A proline at the centre of three consecutive prolines marks one loop of the site studied here. The target was the autoproteolytic subunit of the translesion error-prone DNA polymerase V from Marinobacter, possibly a single domain of it, and the binder was a nanobody. All structures and binding effects were computed rather than measured, and may be mistaken.

Target sequence: IEKTLDLNELCIEHPAATFFVRVQGESMIEAGIFPDDVLVVDRSLRAGHGDIIIASLRSEMTVKQLHLTPPPVRLLPRNPAFAPIVLGEDDVLEVFGVVTNVVRSLRRGGKA

Starting nanobody: QVQLVESGGGLVQAGGSLRLSCAASGFTLSKNYSYWYRQAPGKEREWVAAIEPNDTSTRYADSVKGRFTISRDNAKNTVYLQMNSLKPEDTAVYYCNVADLDYPRRLRLYWGQGTQVTVSA

Folding the sequences together gives this model.
């Protein structure tokens, strides 16, 4: 055991700009993001087309895929049971960060 | 203050050409996605063309492919729509639209006021 994989080296490019979010909900399951997963979120990255982002829209926090081209500009769920959210003229999307990694525990955790 | 100002519309006979311009102030077009939309009377606004930031990647609605070309002049902070082989069905108000996702990490959609294009038979 002379070499170990450092999860921080693997997942965190900008430590001062990185935070973690526990997933609630199922809108992103086809992207491999499931309830109780931990998302690694980098606040220093500029979000681009196709990025999965943590954002606020219409006073609600959400995790969605940003779709900029071809238009209309929208937030895409990665679950067919959820509808895309088309940005309108009055909308302001506040991007809190880009999701760079998903960490999932495969052992059973604490129970409520 | 962010502004998008379209110009270059007008009356043209079928088969003719027009070039629309959308001059931007208050932000940089080259770092953002730019789009052209159009709206004919009694119809919903529809997308026409898109250009990606920092390069020449472009996309078009099927109804205009091969006839319309979107381009950007970074020095003038202006996006263009070259419209060739115009048809009466192209008659509409044309709108410039930009998705601004530059600093400070907010995405807003900016729209111009539109420029009328009328194509006579």
């Amino acid at each position: 055991i002379e070499k170990t994989l450092d999860l921080n080296e693997l997942c965190i490019e900008h430590p001062a700009a990185t935070f973690f979010v526990r997933v609630q909900g199922e809108s992103m399951i086809e992207a491999g993001i499931f309830p109780d997963d931990v998302l690694v979120v980098d606040r220093s990255l500029r979000a681009g087309h196709g990025d999965i982002i943590i954002a606020s829209l219409r006073s609600e926090m959400t995790v969605k895929q940003l779709h900029l081209t071809p238009p209309p500009v929208r937030l895409l769920p990665r679950n067919p049971a959820f509808a895309p959210i088309v940005l309108g003229e009055d909308d302001v999307l506040e991007v809190f960060g880009v999701v760079t990694n998903v960490v999932r525990s495969l052992r059973r955790g604490g129970k409520a | 203050q962010v502004q998008l100002v379209e110009s270059g519309g007008g009356l043209v006979q079928a088969g003719g050409s027009l070039r629309l311009s959308c001059a931007a102030s208050g932000f940089t077009l080259s770092k953002n996605y730019s789009y052209w939309y159009r709206q004919a009377p009694g119809k919903e606004r529809e997308w026409v063309a898109a250009i990606e930031p920092n390069d020449t990647s472009t996309r078009y609605a099927d109804s205009v492919k091969g006839r319309f070309t979107i381009s950007r002049d970074n020095a003038k902070n202006t996006v263009y729509l070259q419209m060739n082989s115009l048809k009466p069905e192209d008659t509409a108000v044309y709108y410039c639209n930009v998705a601004d996702l530059d600093y400070p990490r907010r995405l807003r959609l900016y729209w111009g006021q539109g420029t009328q294009v009328t194509v006579s038979a």

Numbering is sequential along each chain. The binder's Y35, Y37 and W47 met the central proline, target P71, while its CDR3 ran along the strand containing target L93 and V95. Below, mutated residues are always the binder's, and their contact partners the target's.

## Mutant 1: E52N, R105G

E52 in CDR2 grazed T69, while R105 in CDR3 hydrogen-bonded to the R43 backbone and paired backbone to backbone with V95. For this variant, predicted binding strength grew, making it the best design so far. N52 still grazed T69, G105 kept only the V95 pairing, and binder L101 gained contact with R46. Removing a positive side chain near target arginines may have helped, although neither mutation was isolated.

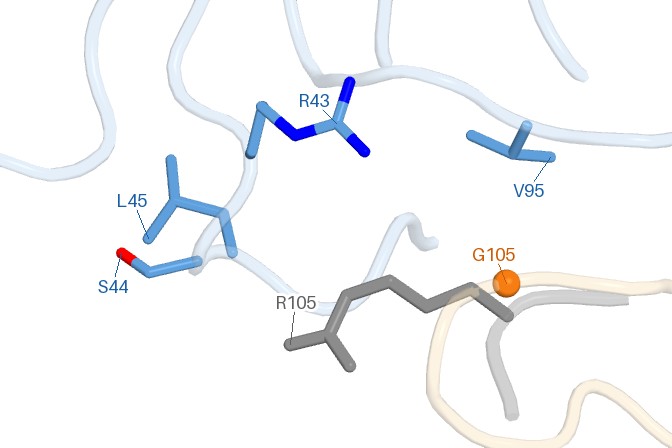
R105G beside target R43, S44, L45 and V95, with the old side chain gray, the new one orange and target residues blue. Throughout, dashed lines are the polar contacts of just the one model drawn; the text counts only contacts that most of the models share.

## Mutant 2: K31R, Y33K, G105S

In CDR1, the K31 backbone hydrogen-bonded to R46, and Y33 lay against H49, L68 and T69; G105 paired with V95. The model indicated severely impaired binding. The nanobody could not be placed reliably, so no contacts explained the loss, though a charged lysine plausibly substituted poorly for a ring against L68.

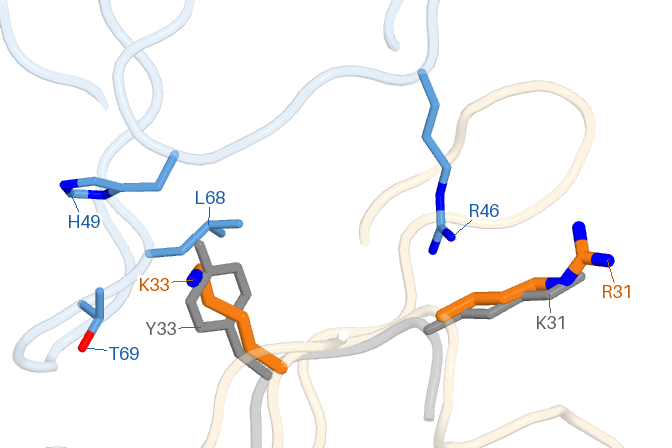
Y33K and K31R with target R46, H49, L68 and T69.

## Mutant 3: N52W, Y103D, G105S

N52 grazed T69, Y103 in CDR3 brushed R43 and S44, and G105 paired with V95. These mutations loosened the predicted grip. S105 kept the pairing, D103 found no steady partner, and W52 settled against T69. Binder R59 lost T69 and L101 stopped resting on R46. The bulky tryptophan may have displaced R59.

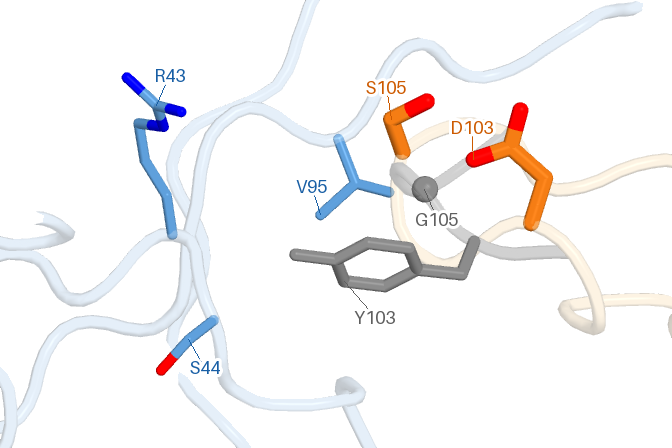
G105S and Y103D with target R43, S44 and V95.

## Mutant 4: K31N, R106L, L107M

The K31 backbone bonded to R46. In CDR3, R106 rested on V92, while L107 touched L87 and L93 and paired with the L93 backbone. Predicted binding strength shrank. N31 kept its bond, L106 added E94, and the flexible M107 also reached L66 and L68. However, binder R59 and L101 lay less closely against T69 and R46, respectively, which perhaps offset those gains.

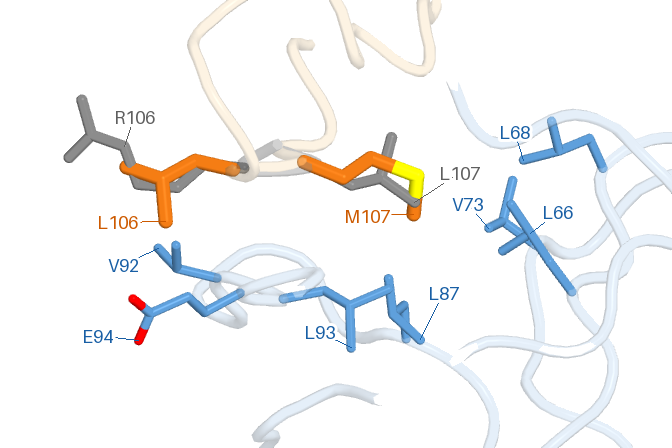
L107M and R106L among target L66, L68, L87, V92, L93 and E94.

## Mutant 5: N32Q, R59Y, G105V

N32 in CDR1 hydrogen-bonded to R46, R59 in CDR2 bonded to T69 and lay along T69 and P70, and G105 paired with V95. The calculation gave much poorer binding. V105 stayed paired and binder N52 gained a bond to T69, but Y59 only skimmed the loop. Q32 lost R46, as did the K31 backbone and the L101 side chain, suggesting that two polar anchors had weakened together.

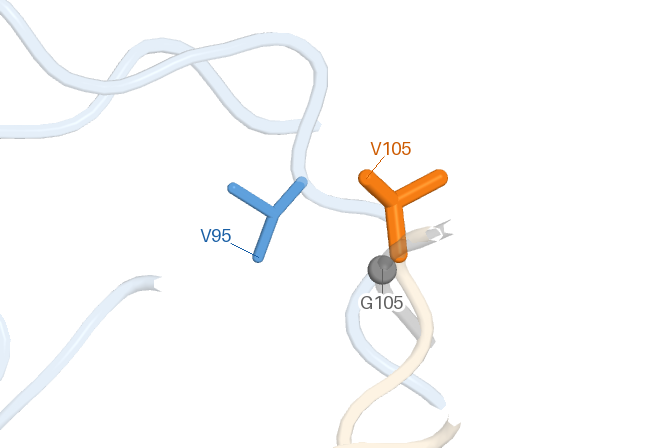
G105V beside target V95.

## Mutant 6: N32E, L107M

N32 bonded to R46, and L107 sat against L87 and L93. The modelled hold slackened. E32 formed a salt bridge with R46 and M107 again reached L66 and L68, while binder R59 lay less closely on T69. The contacts did not readily explain the decline, though an exposed salt bridge may not repay the cost of shedding water.

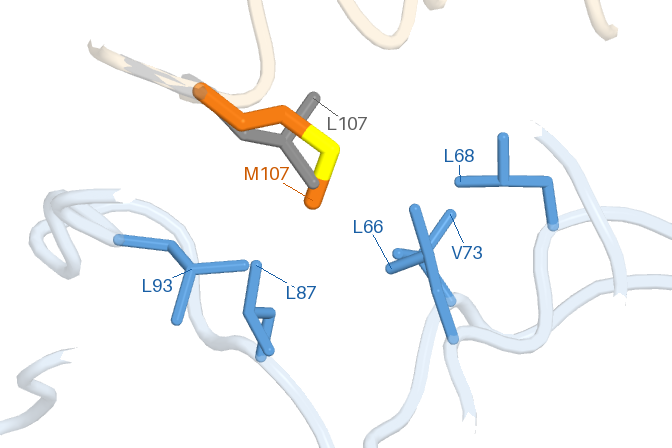
L107M among target L66, L68, V73, L87 and L93.

## Mutant 7: Y33W, Y35H, R108I

Y33 covered H49, L68 and T69. Y35, also in CDR1, hydrogen-bonded to the L68 backbone and lay against P71 and V73, while R108 in CDR3 rested on V92. Predicted binding strength fell sharply, and no dependable arrangement emerged. Histidine may have been too short to replace Y35, but the other mutations could also have been responsible.

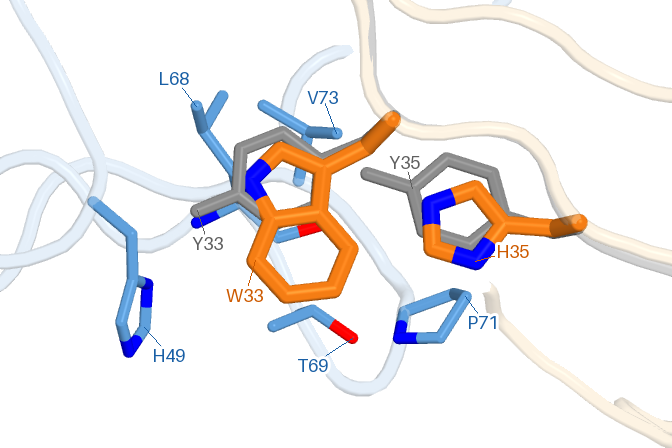
Y33W and Y35H with target H49, L68, T69, P71 and V73.

## Mutant 8: N32E, Y33H, L107M

N32 bonded to R46, Y33 touched H49, L68 and T69, and L107 touched L87 and L93. The model returned impaired binding. E32 again bridged to R46, H33 gave up H49, and M107 gained L66 and L68 but lost L87. Binder R59 lost its bond to T69. Adding histidine thus failed to rescue the mutations of mutant 6.

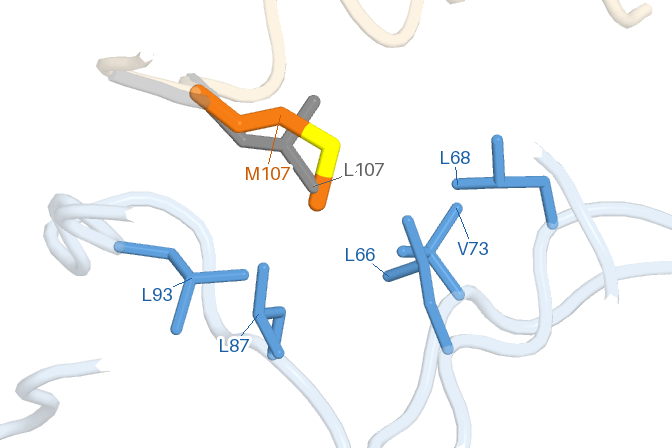
L107M with target L66, L68, V73, L87 and L93.

## Mutant 9: K31R, N54D

K31 bonded to R46 through its backbone, and N54 in CDR2 had no steady partner. The predicted grip stayed about the same, and the mutant was not retained. R31 kept the bond despite bringing a like charge near R46, D54 remained free, and binder R59 lay less closely on T69. Neither side chain seemed important, which shifted suspicion in mutant 2 away from K31R.

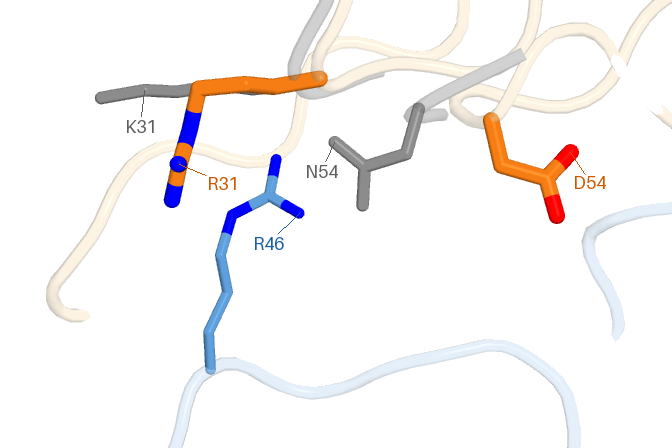
K31R and N54D, with target R46 drawn.

## Mutant 10: N32M, Y35N, L107V

N32 bonded to R46, Y35 engaged L68, P71 and V73, and L107 touched L87 and L93. Computed binding strength dropped steeply. M32 lost R46, N35 kept only P71, and V107 kept only L93. Binder K31 and R59 also lost their bonds, and new contacts from L101 to L68 and R106 to E94 did not compensate. The shorter side chains at 35 and 107 probably left hydrophobic surface uncovered.

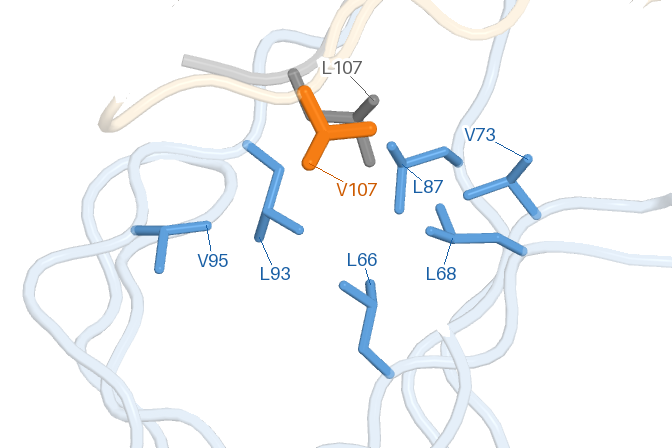
L107V among target L66, L68, V73, L87, L93 and V95.

## Mutant 11: Y103F, G105S, L107P

Y103 brushed R43 and S44, while G105 and L107 paired with the backbones of V95 and L93. The prediction was greatly impaired binding, with no reliable placement. Proline lacks an amide hydrogen and restricts the backbone, so it plausibly disrupted the strand pairing, although it was not tested alone.

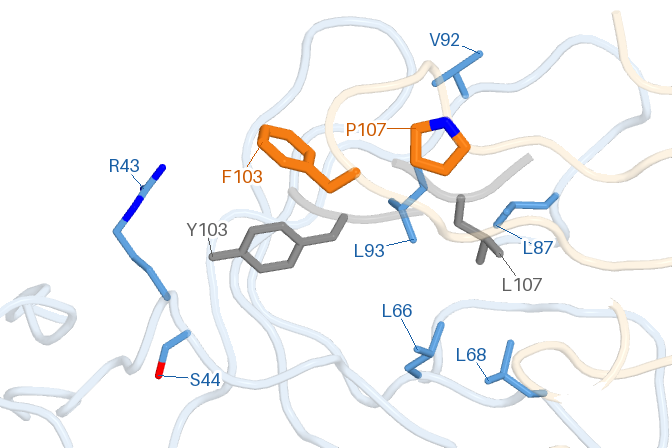
L107P and Y103F laid onto the earlier design's pose, near target R43, S44, L87, V92 and L93.

## Mutant 12: L101V, G105I, L109I

In CDR3, L101 rested on R46 and A47 and bonded to R46 through its backbone, G105 paired with V95, and L109 touched V73 and L87. The modelled grip loosened greatly. I105 stayed paired, but V101 touched only L68 and I109 only V73. Binder D102 gained a salt bridge with R46 and L107 reached L66, while N32 and R59 lost their bonds and Y33 left H49. Three β-branched residues may have distorted the loop.

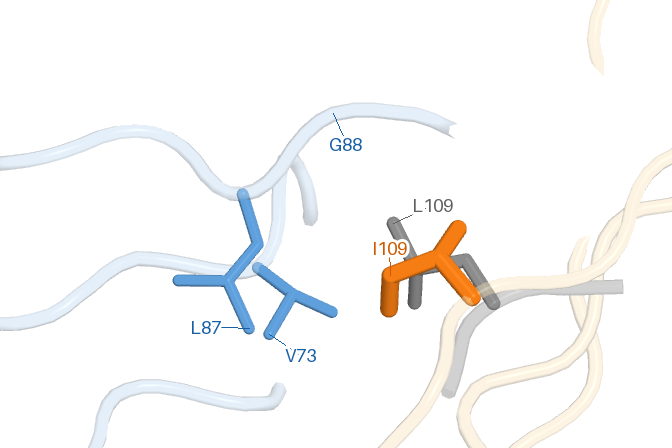
L109I beside target V73, L87 and G88.

## Mutant 13: Y33H, P104R, L107M

Y33 touched H49, L68 and T69, P104 in CDR3 grazed V95, and L107 touched L87 and L93. Predicted binding strength rose, and this became the best design so far. H33 kept L68 and T69, R104 had no steady partner, and M107 spanned L66, L68, L87 and L93 while staying paired. This time, no other contacts were lost. Mutant 8 differed only in having E32 and P104, so keeping N32, freeing the loop from proline, or both probably mattered.

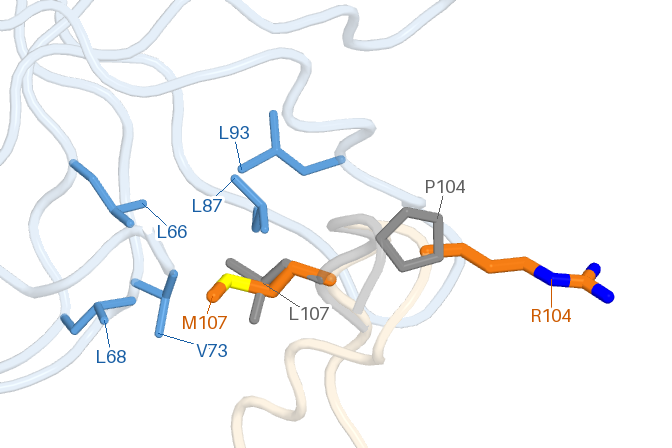
L107M and P104R, with target L66, L68, V73, L87 and L93.

## Mutant 14: H33Y, S34M, L109Y

H33 touched L68 and T69, S34 in CDR1 had no steady partner, and L109 lay against V73 and L87. The model gave essentially unaltered binding, and mutant 13 was kept. Y33 regained H49, M34 remained free, and Y109 added G88 and a bond to the V73 backbone. These gains were perhaps cancelled as binder Y35 lost V73, M107 lost L66 and R59 lost its T69 bond.

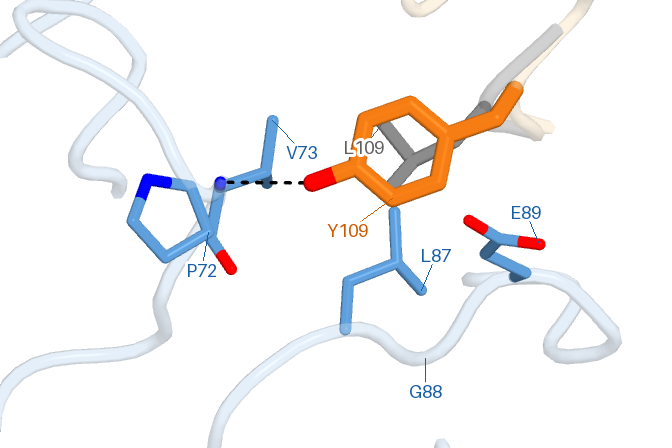
L109Y with target P72, V73, L87, G88 and E89.

## Mutant 15: L101N, G105S, L109M

L101 engaged R46 and A47, G105 paired with V95, and L109 touched V73 and L87. These mutations substantially weakened the predicted hold. S105 stayed paired, but N101 made only a bond to the A47 backbone, and both M109 and binder M107 lost L87. Reduced nonpolar contact on both sides of CDR3 was a likely cause.

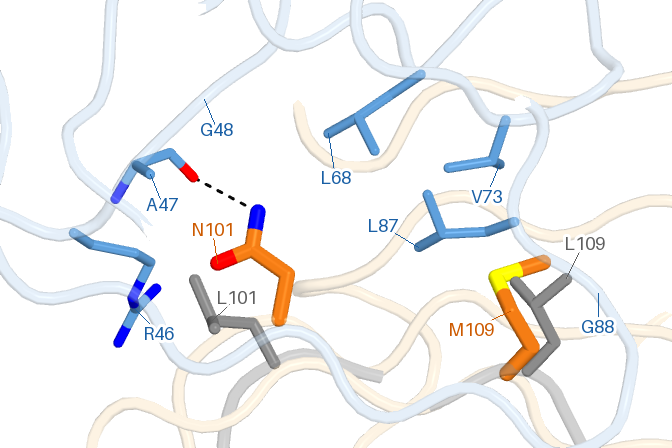
L101N and L109M with target R46, A47, V73 and L87.

## Mutant 16: Y35R, R106Y

Y35 bonded to the L68 backbone and lay against P71 and V73, while R106 rested on V92. Predicted binding strength declined heavily, and the complex could not be modelled with confidence. Arginine plausibly brought charge into a nonpolar niche suited to a ring, though a contribution from R106Y could not be excluded.

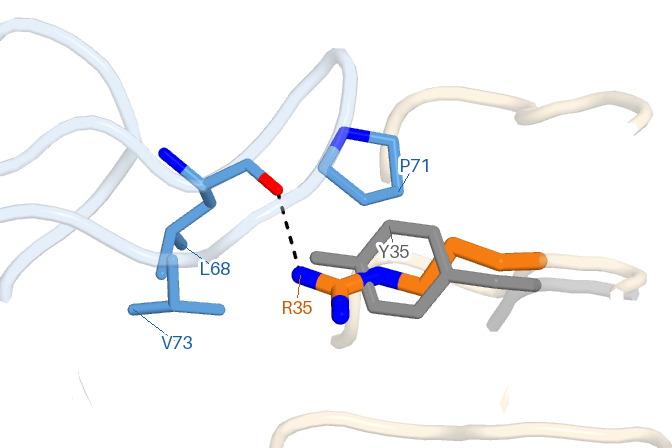
Y35R beside target L68, P71 and V73.

## Mutant 17: G105D, L109E

G105 paired with V95, and L109 covered V73 and L87. The calculation showed far poorer binding and no trustworthy placement. Either carboxylate might have been responsible, since both positions faced hydrophobic residues in a region bearing the acidic target residues E89 and E94.

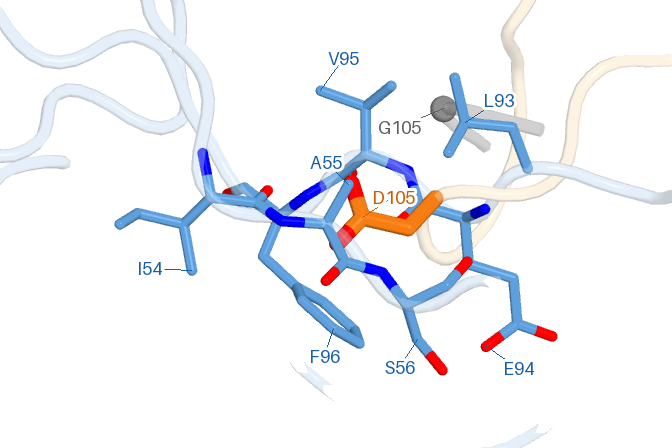
G105D laid onto the earlier design's pose, near target I54, A55, S56, E94, V95 and F96.

## Mutant 18: Y35E, R108I

Y35 engaged L68, P71 and V73, and R108 rested on V92. The modelled grip became much looser, again without a settled arrangement. Every mutant lacking Y35 had fared badly, suggesting a need for both ring and hydroxyl, although each carried other mutations and two shared R108I.

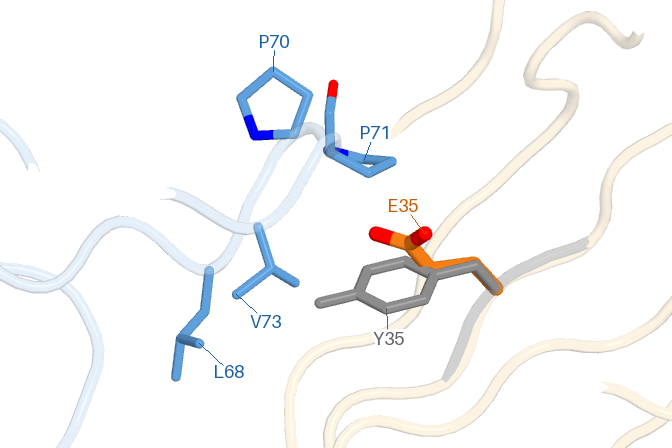
Y35E laid onto the earlier design's pose, near target L68, P70, P71 and V73.

## Mutant 19: N52V, L101D

N52 grazed T69, and L101 engaged R46 and A47. Predicted binding strength decreased. V52 still grazed T69, while D101 formed a salt bridge with R46 but lost A47 and the backbone bond. Binder R59 lost its T69 bond and M107 lost L87. As at position 32, pairing charges with R46 apparently did not make up for what was given up.

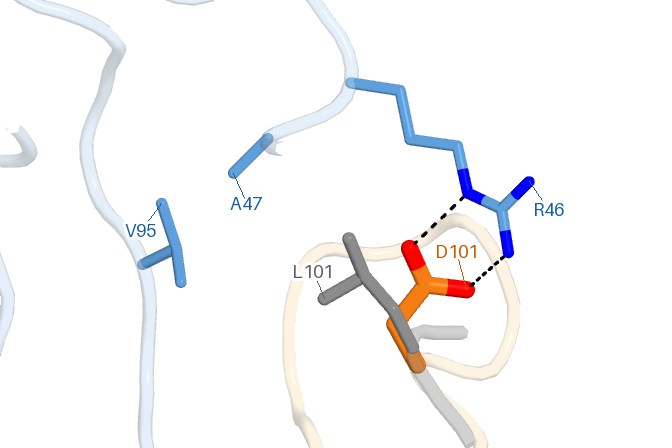
L101D with target R46, A47 and V95.

## What the site favored

Mutant 13 was the best design overall, carrying Y33H, E52N, P104R, R105G and L107M. Its interface was modelled confidently, and its predicted binding was far better than that of the starting nanobody.

Final nanobody: QVQLVESGGGLVQAGGSLRLSCAASGFTLSKNHSYWYRQAPGKEREWVAAINPNDTSTRYADSVKGRFTISRDNAKNTVYLQMNSLKPEDTAVYYCNVADLDYRGRMRLYWGQGTQVTVSA

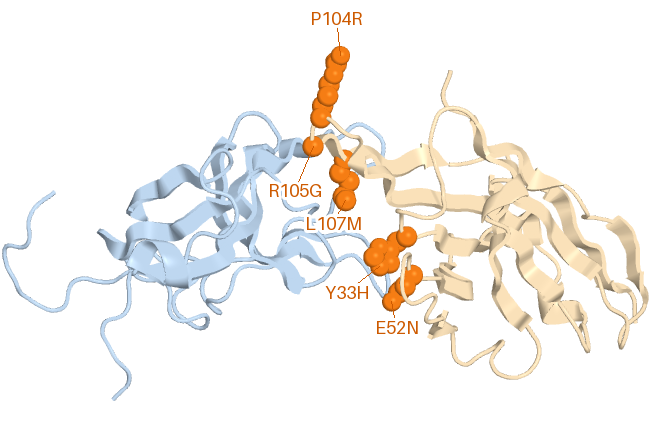
The final complex, with the target pale blue, the binder pale orange and side chains that differ from the start as orange spheres.

Because mutations came in groups, individual preferences remain inferences. At the target's proline-rich loop, the predictions favored tyrosine at binder position 35, flanked by framework Y37 and W47, with histidine or tyrosine at 33 and arginine at 59 bonding to target T69. At target R46, they favored neutral partners: asparagine at 32, leucine at 101 and a backbone bond from 31.

Along the target strand, the predictions favored backbone pairing from binder positions 105 and 107, with glycine at 105 and arginines at 106 and 108 resting on target V92. The hydrophobic patch of target L66, L68, V73, L87 and L93 suited leucine or, in the right context, methionine at 107, and leucine or tyrosine at 109. The predictions argued against replacing Y35, shortening 107 or making it proline, placing charges against that patch, and trading existing contacts for salt bridges with target R46.